# Mutating a nanobody against Csa5

The target is the type I-A CRISPR-associated protein Csa5 from Thermoprotei: MQPVRYSGLSEDEVSAVRSVARGLSYFARERVYGYVDRIANAFSVTTLRQVLTEFLRDLKSEQDRGADVFMPSAKDVETFLRIAERDLSIAKVVASLALAYSWTPRKEQEEVPEEQEGGGK

Our starting nanobody, numbered sequentially: QVQLQESGGGLVQAGGSLRLSCTTSGLTSSRTVLSWFRQAPGEEREFVGAIAIKGSLIDYADSVKGRFTISRDNAKNTFYLQMNSLKTEDTAVYYCAAFRYYGGFFLFAPSYWGQGTQVTVSS

Predicted starting complex, target first:
Amino acid sequence: MQPVRYSGLSEDEVSAVRSVARGLSYFARERVYGYVDRIANAFSVTTLRQVLTEFLRDLKSEQDRGADVFMPSAKDVETFLRIAERDLSIAKVVASLALAYSWTPRKEQEEVPEEQEGGGK
Amino acid sequence: QVQLQESGGGLVQAGGSLRLSCTTSGLTSSRTVLSWFRQAPGEEREFVGAIAIKGSLIDYADSVKGRFTISRDNAKNTFYLQMNSLKTEDTAVYYCAAFRYYGGFFLFAPSYWGQGTQVTVSS
Repeated sequence: MQPVRYSGLSEDEVSAVRSVARGLSYFARERVYGYVDRIANAFSVTTLRQVLTEFLRDLKSEQDRGADVFMPSAKDVETFLRIAERDLSIAKVVASLALAYSWTPRKEQEEVPEEQEGGGK
Repeated sequence: QVQLQESGGGLVQAGGSLRLSCTTSGLTSSRTVLSWFRQAPGEEREFVGAIAIKGSLIDYADSVKGRFTISRDNAKNTFYLQMNSLKTEDTAVYYCAAFRYYGGFFLFAPSYWGQGTQVTVSS
């Protein structure tokens, strides 16, 4: 057990976890909802790396199309994977954080069309 | 069996401070992400901040950074939202929430919500 410090994570490691979760939040609720679940349920670092590679490719494609995404750096991704080598359960933490960050208003609501209600007074 | 209960809400003047508490029971995983959310009238619920990894990871929404602080007391199964320099736009119902992932039970929402506590900031 680490003496009085964080649960074995350095400042750089905490930053990496945050960065991966911020990037993942773009896909957490709507467009590519499978990534959060696939990352959380990865049973090996090999699988986790494969899923992250797919996720980052799709995130980059969205960025190239003009979406406002947070792109984790290659260093952050590798740092996150080193944490997962020690404790794979960090993937569930990242997935949970991504969902928390993604909690935003849903898509635009249907306009309320008061026109044509015909029920003047 | 998991329960979250907020307390500490109330009426406070702008510029003032208030501390919210969220008491947790039935949570057994140290990998649970605990979060604060808020909902102003007519608005959707929004992220305020989160604490994870036994407190080694804490993050905030931009609108509250520097004014709000999240902390945790594991001995009391409680985590806190200290709100300083309050503004009228901080008026909302505040909710605590827990995210815990069990293989495939994650449904794009927190695993558990509290009932909410009202914070009203008067000018």

Every structure and binding outcome here comes from computation, and nothing has been measured.

Trial 1. With leucine in place of Val33 and methionine in place of Phe99, the binder's engagement of the target is predicted to wane. Met99 keeps the ring's partners, target Ser96, Leu99 and Ala100, while Leu33 loses target Val93. Both mutations stay hydrophobic, so shape is the likelier problem. The starting design remains the current lead.

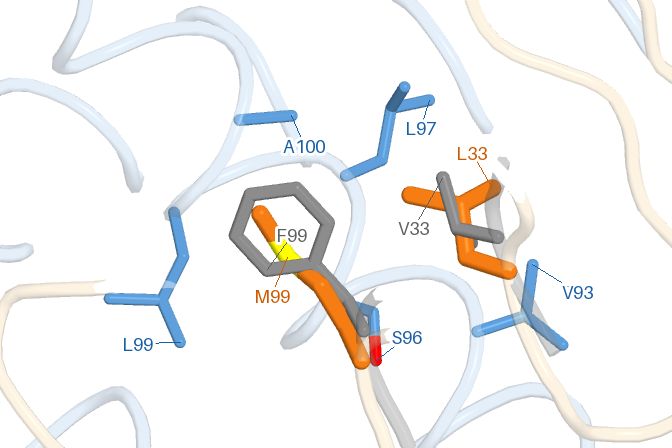
Leu33 and Met99 near target Val93, Ser96 and Leu99, with old side chains gray, new ones orange and target residues blue. The close-ups each come from a single predicted structure, whose polar contacts are dashed; the text follows the consensus of the predictions, so the two can differ.

Trial 2. Introduced together, methionine in place of Leu57, asparagine in place of Phe108 and aspartate in place of Ala109 compromise predicted affinity. The binder shifts, and Met57 adds target Arg18, but Asn108 gives up target Tyr33. That lost aromatic packing may outweigh the gain.

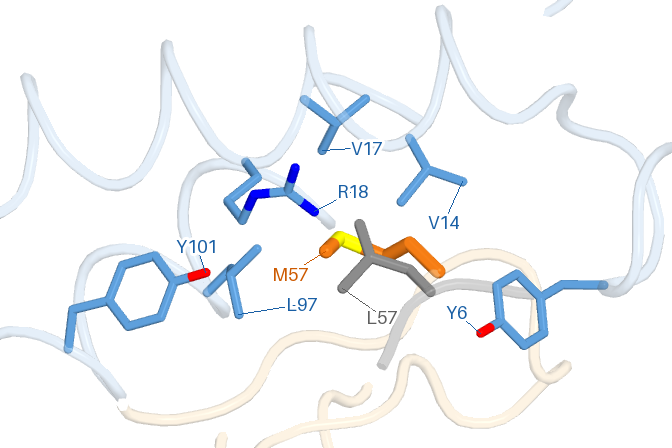
Methionine in place of Leu57, near target Val14, Val17 and Arg18.

Trial 3. After we put glutamine in place of Arg31, tyrosine in place of Ser35 and aspartate in place of Ala52, the complex shows severely impaired predicted binding. No reliable pose emerges. Ser35 and Ala52 lie near target Ala100 and Val93, so crowding or buried charge is plausible.

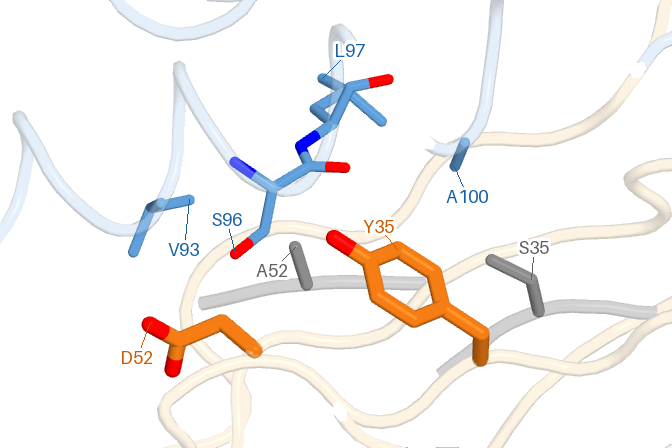
Tyr35 and Asp52, with target Val93, Leu97 and Ala100.

Trial 4. The mutant with asparagine in place of Ser56 and aspartate in place of Gly104 is expected to bind less avidly than the current lead. Position 56 loses its light contacts around target Ser7, and Asp104 sits near target Asp37, where like charges may repel.

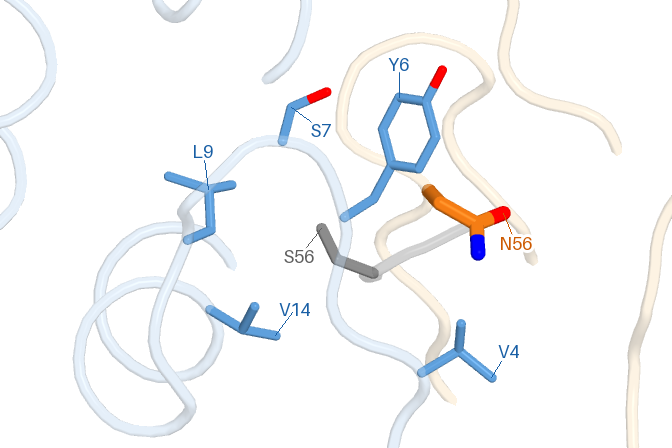
Asparagine in place of Ser56, with target Tyr6, Ser7 and Leu9.

Trial 5. As for proline in place of Gly104 and methionine in place of Phe108, modelled binding suffers. Met108 only grazes target Tyr33, the binder moves, and its Asp59 loses a salt bridge to target Arg22. Proline may also constrain the CDR3 loop.

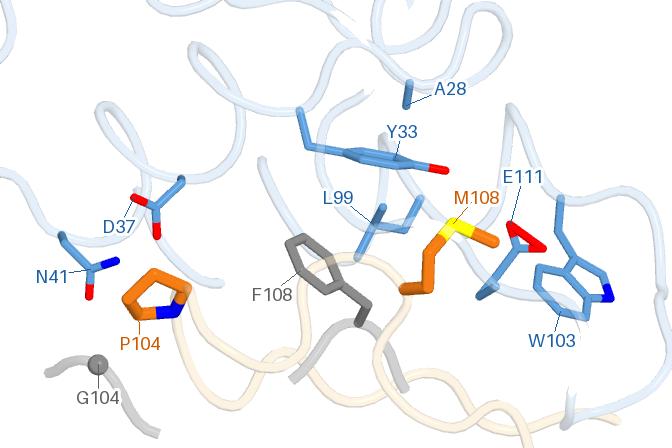
Pro104 and Met108, with target Tyr33, Asp37 and Asn41.

Trial 6. Next, leucine in place of Phe99, tryptophan in place of Tyr101 and tyrosine in place of Phe106: a large predicted regression. The binder cannot be placed with confidence. Perhaps it misses Phe99's fit against target Leu99 and Ala100, or Tyr101's hydrogen bond to target Asp37.

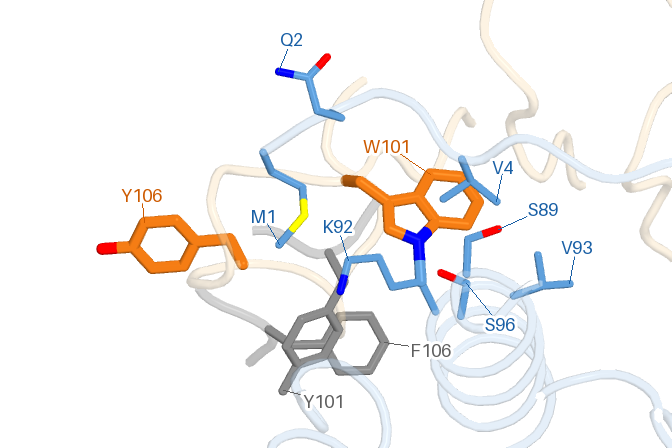
Trp101 and Tyr106, with target Lys92, Val93 and Ser96.

Trial 7. With leucine in place of Ile53 and arginine in place of Leu57, predicted engagement falls sharply, leaving no dependable pose. Both original CDR2 residues cover hydrophobic surface. Leu57 rests on target Val14, Val17 and Leu97, probably a poor home for a charge.

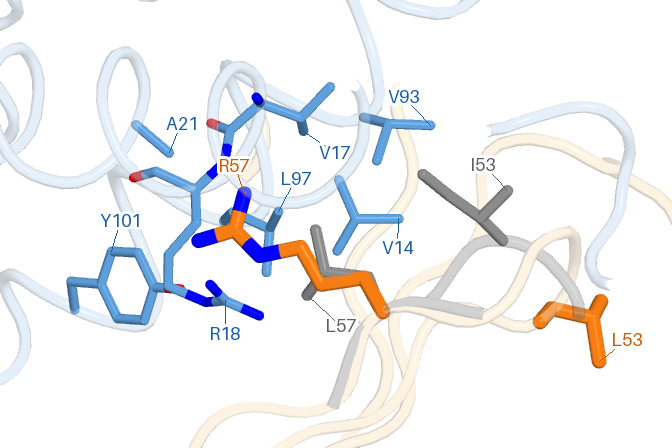
Leu53 and Arg57 laid onto the earlier pose, near target Val14, Val93 and Leu97.

Trial 8. Serine in place of Gly55 and leucine in place of Ile58 give a much lower predicted affinity and an uncertain pose. Contacts do not explain this: Gly55 has no steady partner, and Ile58 only brushes target Arg18. CDR2's shape may depend on them.

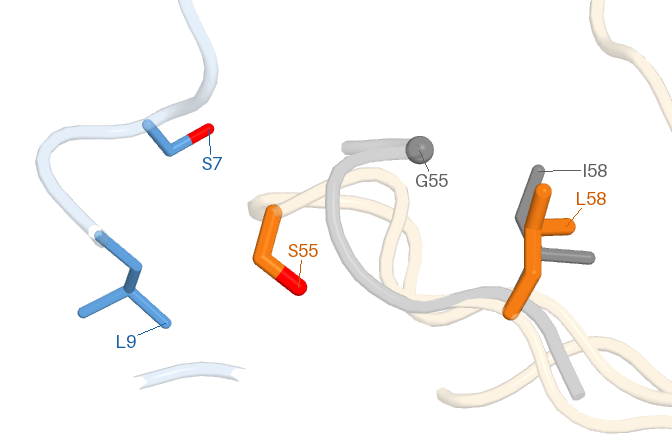
Ser55 and Leu58 laid onto the earlier pose, with target Ser7 and Leu9.

Trial 9. Once we have serine in place of Asp59, arginine in place of Phe99 and threonine in place of Phe108, modelled binding is badly impaired, with no trustworthy pose. We remove two packing rings and the charge that pairs with target Arg18 and Arg22, and any of these could matter.

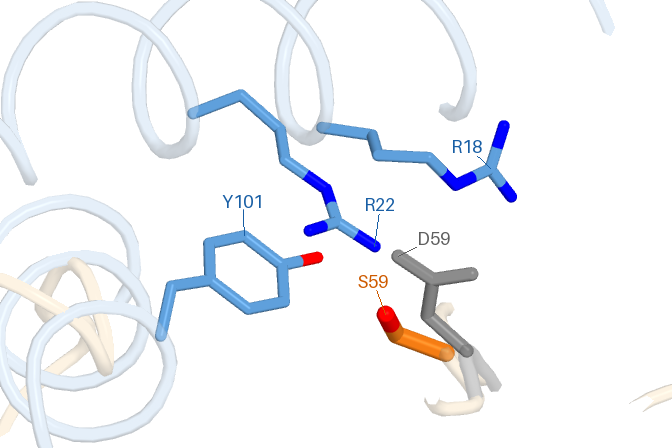
Ser59 laid onto the earlier pose, near target Arg18, Arg22 and Tyr101.

Trial 10. The mutant with histidine in place of Arg31, glutamate in place of Ser56 and phenylalanine in place of Leu107 is expected to bind more avidly. Glu56 lies against target Ser7, Phe107 grazes target Leu99, and His31 has no steady partner. As the binder shifts, its Thr32 and Tyr101 gain hydrogen bonds to target Ser96 and Asn41, so the benefit may be indirect. All three mutations go forward in the current lead.

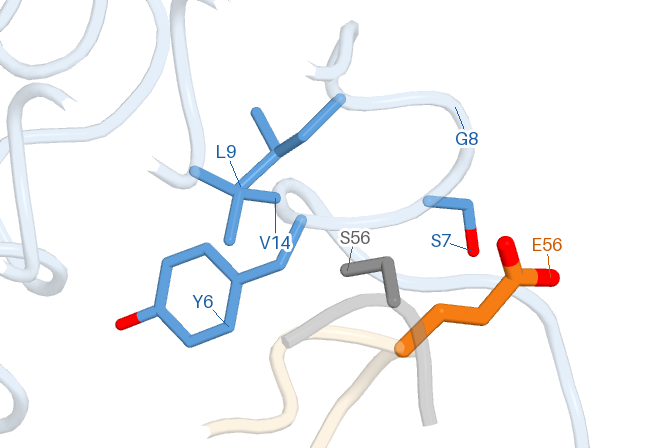
Glutamate in place of Ser56, near target Tyr6, Ser7 and Leu9.

Trial 11. With lysine in place of Ser35, valine in place of Tyr101 and leucine in place of Phe106, predicted engagement drops steeply, and no pose is convincing. Both lost rings sat against target Ala40, valine cannot replace the hydrogen bond to target Asn41, and lysine may bury a charge.

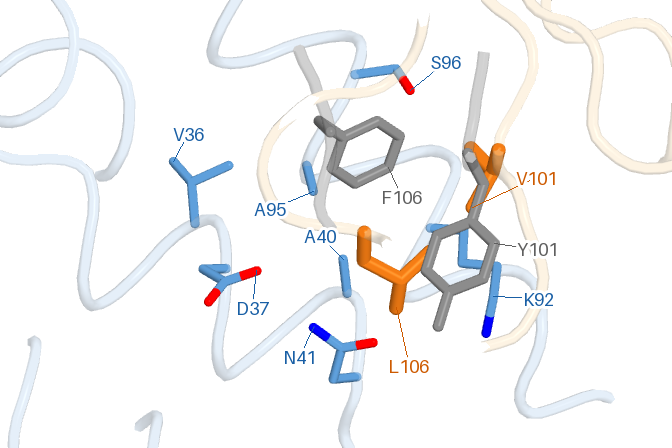
Val101 and Leu106 laid onto the earlier pose, near target Ala40, Asn41 and Ala95.

Trial 12. Alanine in place of Thr32, tryptophan in place of Phe105 and aspartate in place of Phe108 heavily compromise predicted affinity. Position 32 loses its hydrogen bond to target Ser96, and position 108 leaves target Tyr33 and Leu99. Trp105 reaches target Arg31 in the shifted pose, apparently too little compensation.

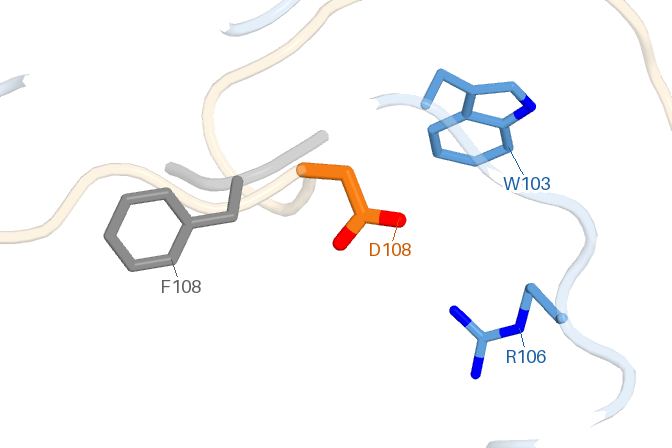
Aspartate in place of Phe108, with target Trp103 and Arg106 and the old binder laid onto the new pose.

Trial 13. After we put phenylalanine in place of Ser35, leucine in place of Gly104 and methionine in place of Pro110, the complex shows far weaker modelled binding. Phe35 gains packing against target Ser96, Leu97 and Ala100, but Met110 leaves target Trp103, and positions 101 and 104 lose hydrogen bonds to target Asn41. The added bulk may displace the binder.

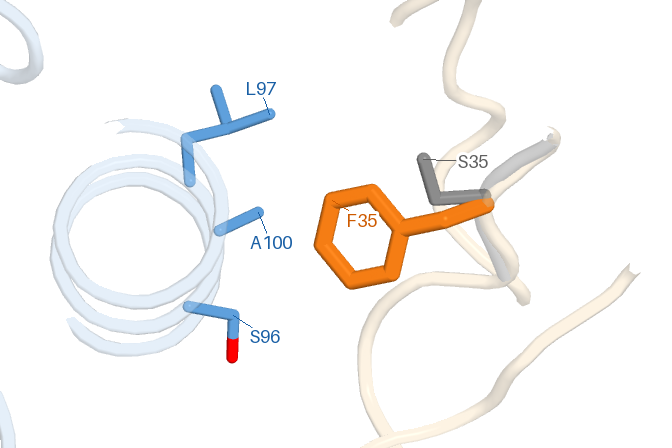
Phe35 near target Ser96, Leu97 and Ala100, with the old binder laid onto the new pose.

Trial 14. The mutant with isoleucine in place of Leu57 and leucine in place of Phe108 is expected to bind more avidly than the current lead. Ile57 keeps target Leu9 and Val17 and adds Val14, while Leu108 trades target Tyr33 and Leu99 for Trp103. These reshaped hydrophobic side chains may fit the shifted pose better. We cannot separate their effects, and both go forward.

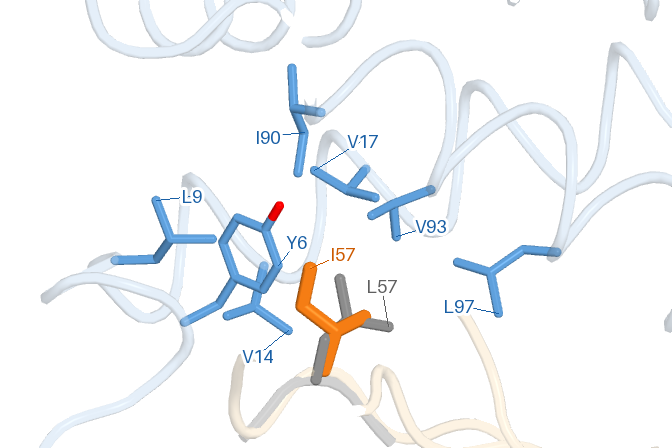
Ile57 near target Leu9, Val14 and Val17, with the old binder laid onto the new pose.

Trial 15. As for leucine in place of Ala50 and arginine in place of Gly55, predicted binding suffers. Leu50 meets target Leu97 and Tyr101, and Arg55 forms a salt bridge with target Asp87. But the binder moves, losing hydrogen bonds to target Ser96 and Arg22, which may be worth more.

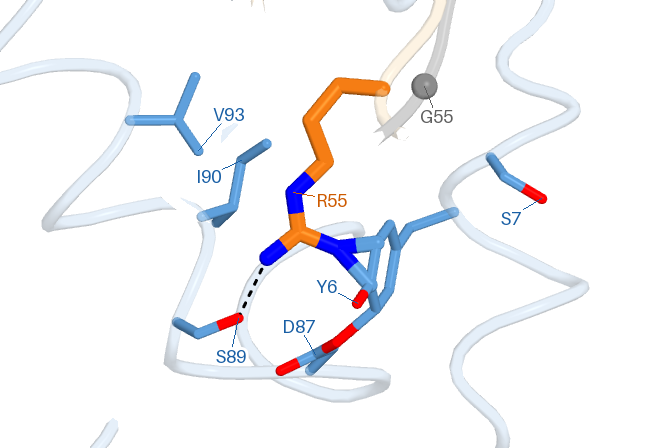
Arginine in place of Gly55, near target Asp87, Ser89 and Val93.

Trial 16. Now glycine in place of Glu56 and aspartate in place of Ser111: essentially no predicted change. Packing against target Arg5 and a hydrogen bond to the backbone of target Glu111 disappear, suggesting that these loop contacts are dispensable. The current lead stays.

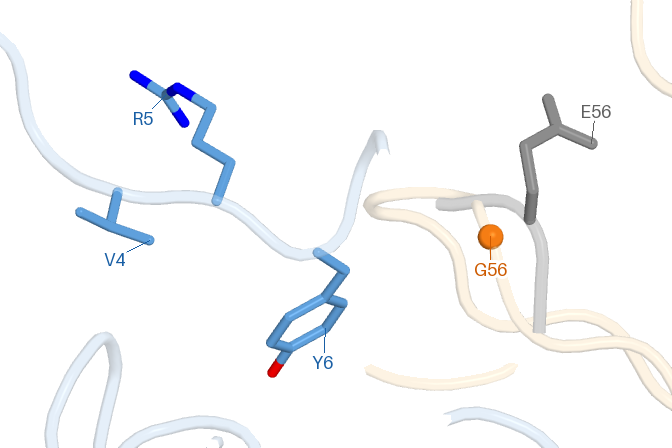
Glycine in place of Glu56, with target Val4, Arg5 and Tyr6.

Trial 17. With serine in place of Thr32, tryptophan in place of Phe107 and phenylalanine in place of Ala109, predicted engagement wanes greatly. Neither new ring finds a steady partner, and Ser32 loses target Lys92 and Ser96 despite keeping a hydroxyl. Threonine's methyl may help position it, or the rings may cause the accompanying shift.

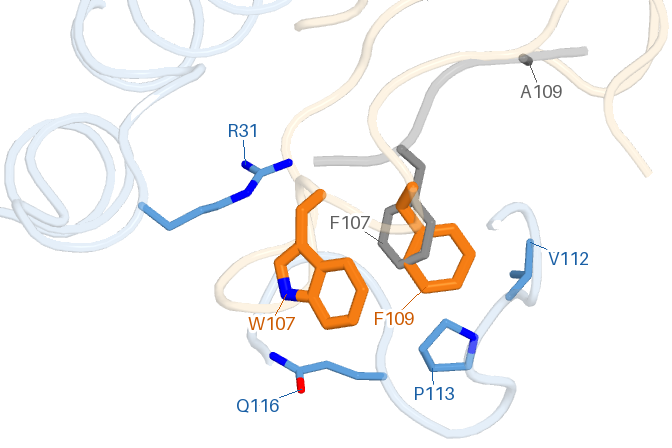
Trp107 and Phe109, with target Val112 and Gln116 and the old binder laid onto the new pose.

Trial 18. Alanine in place of Thr32, glycine in place of Glu56 and serine in place of Tyr101 lower predicted affinity. Ala32 still meets target Lys92, but hydrogen bonds to target Ser96 and Asn41 vanish. Binder Phe106 also loses target Ala40 and Ala95, so the tyrosine may help seat it.

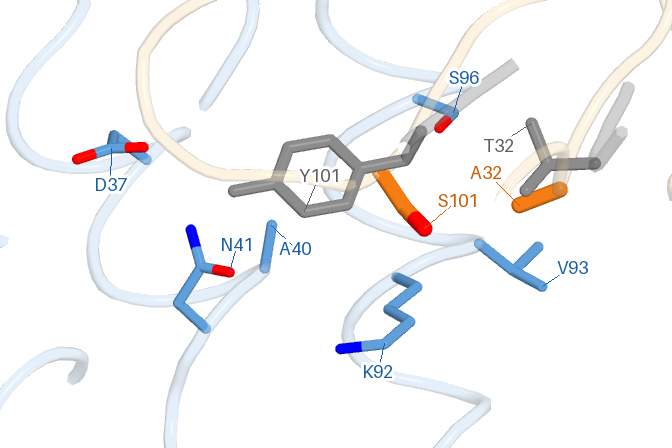
Ala32 and Ser101, with target Asn41, Lys92 and Ser96.

The best design overall comes from trial 14 and carries His31, Glu56, Ile57, Phe107 and Leu108. Its interface is confidently modelled, and it is predicted to bind far better than the start.

Its sequence: QVQLQESGGGLVQAGGSLRLSCTTSGLTSSHTVLSWFRQAPGEEREFVGAIAIKGEIIDYADSVKGRFTISRDNAKNTFYLQMNSLKTEDTAVYYCAAFRYYGGFFFLAPSYWGQGTQVTVSS

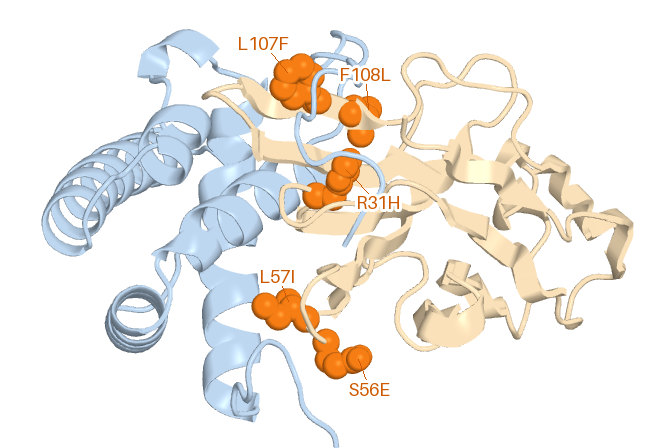
The final complex, with the target pale blue, the binder pale orange and mutated side chains as orange spheres.

So what does this target want? The predictions favor hydrophobic cover for its helix from Lys92 to Tyr101, supplied by binder Val33 and the aromatic Phe47, Phe99, Tyr101 and Phe106. They favor branched aliphatic side chains on either side: isoleucine at 57 against target Leu9, Val14 and Val17, and leucine at 108, joining binder Phe37 on target Trp103. They also favor keeping three polar anchors: binder Thr32 to target Ser96, binder Tyr101 to target Asn41, and the acidic binder Asp59 to target Arg22.

The predictions disfavor enlarging binder Ser35, replacing Gly55 or Gly104, and putting charge at 57 or polar side chains at 108. Because mutations always come in groups here, each preference is an inference. Across them, the modelled designs fare poorly when new contacts come at the price of those anchors.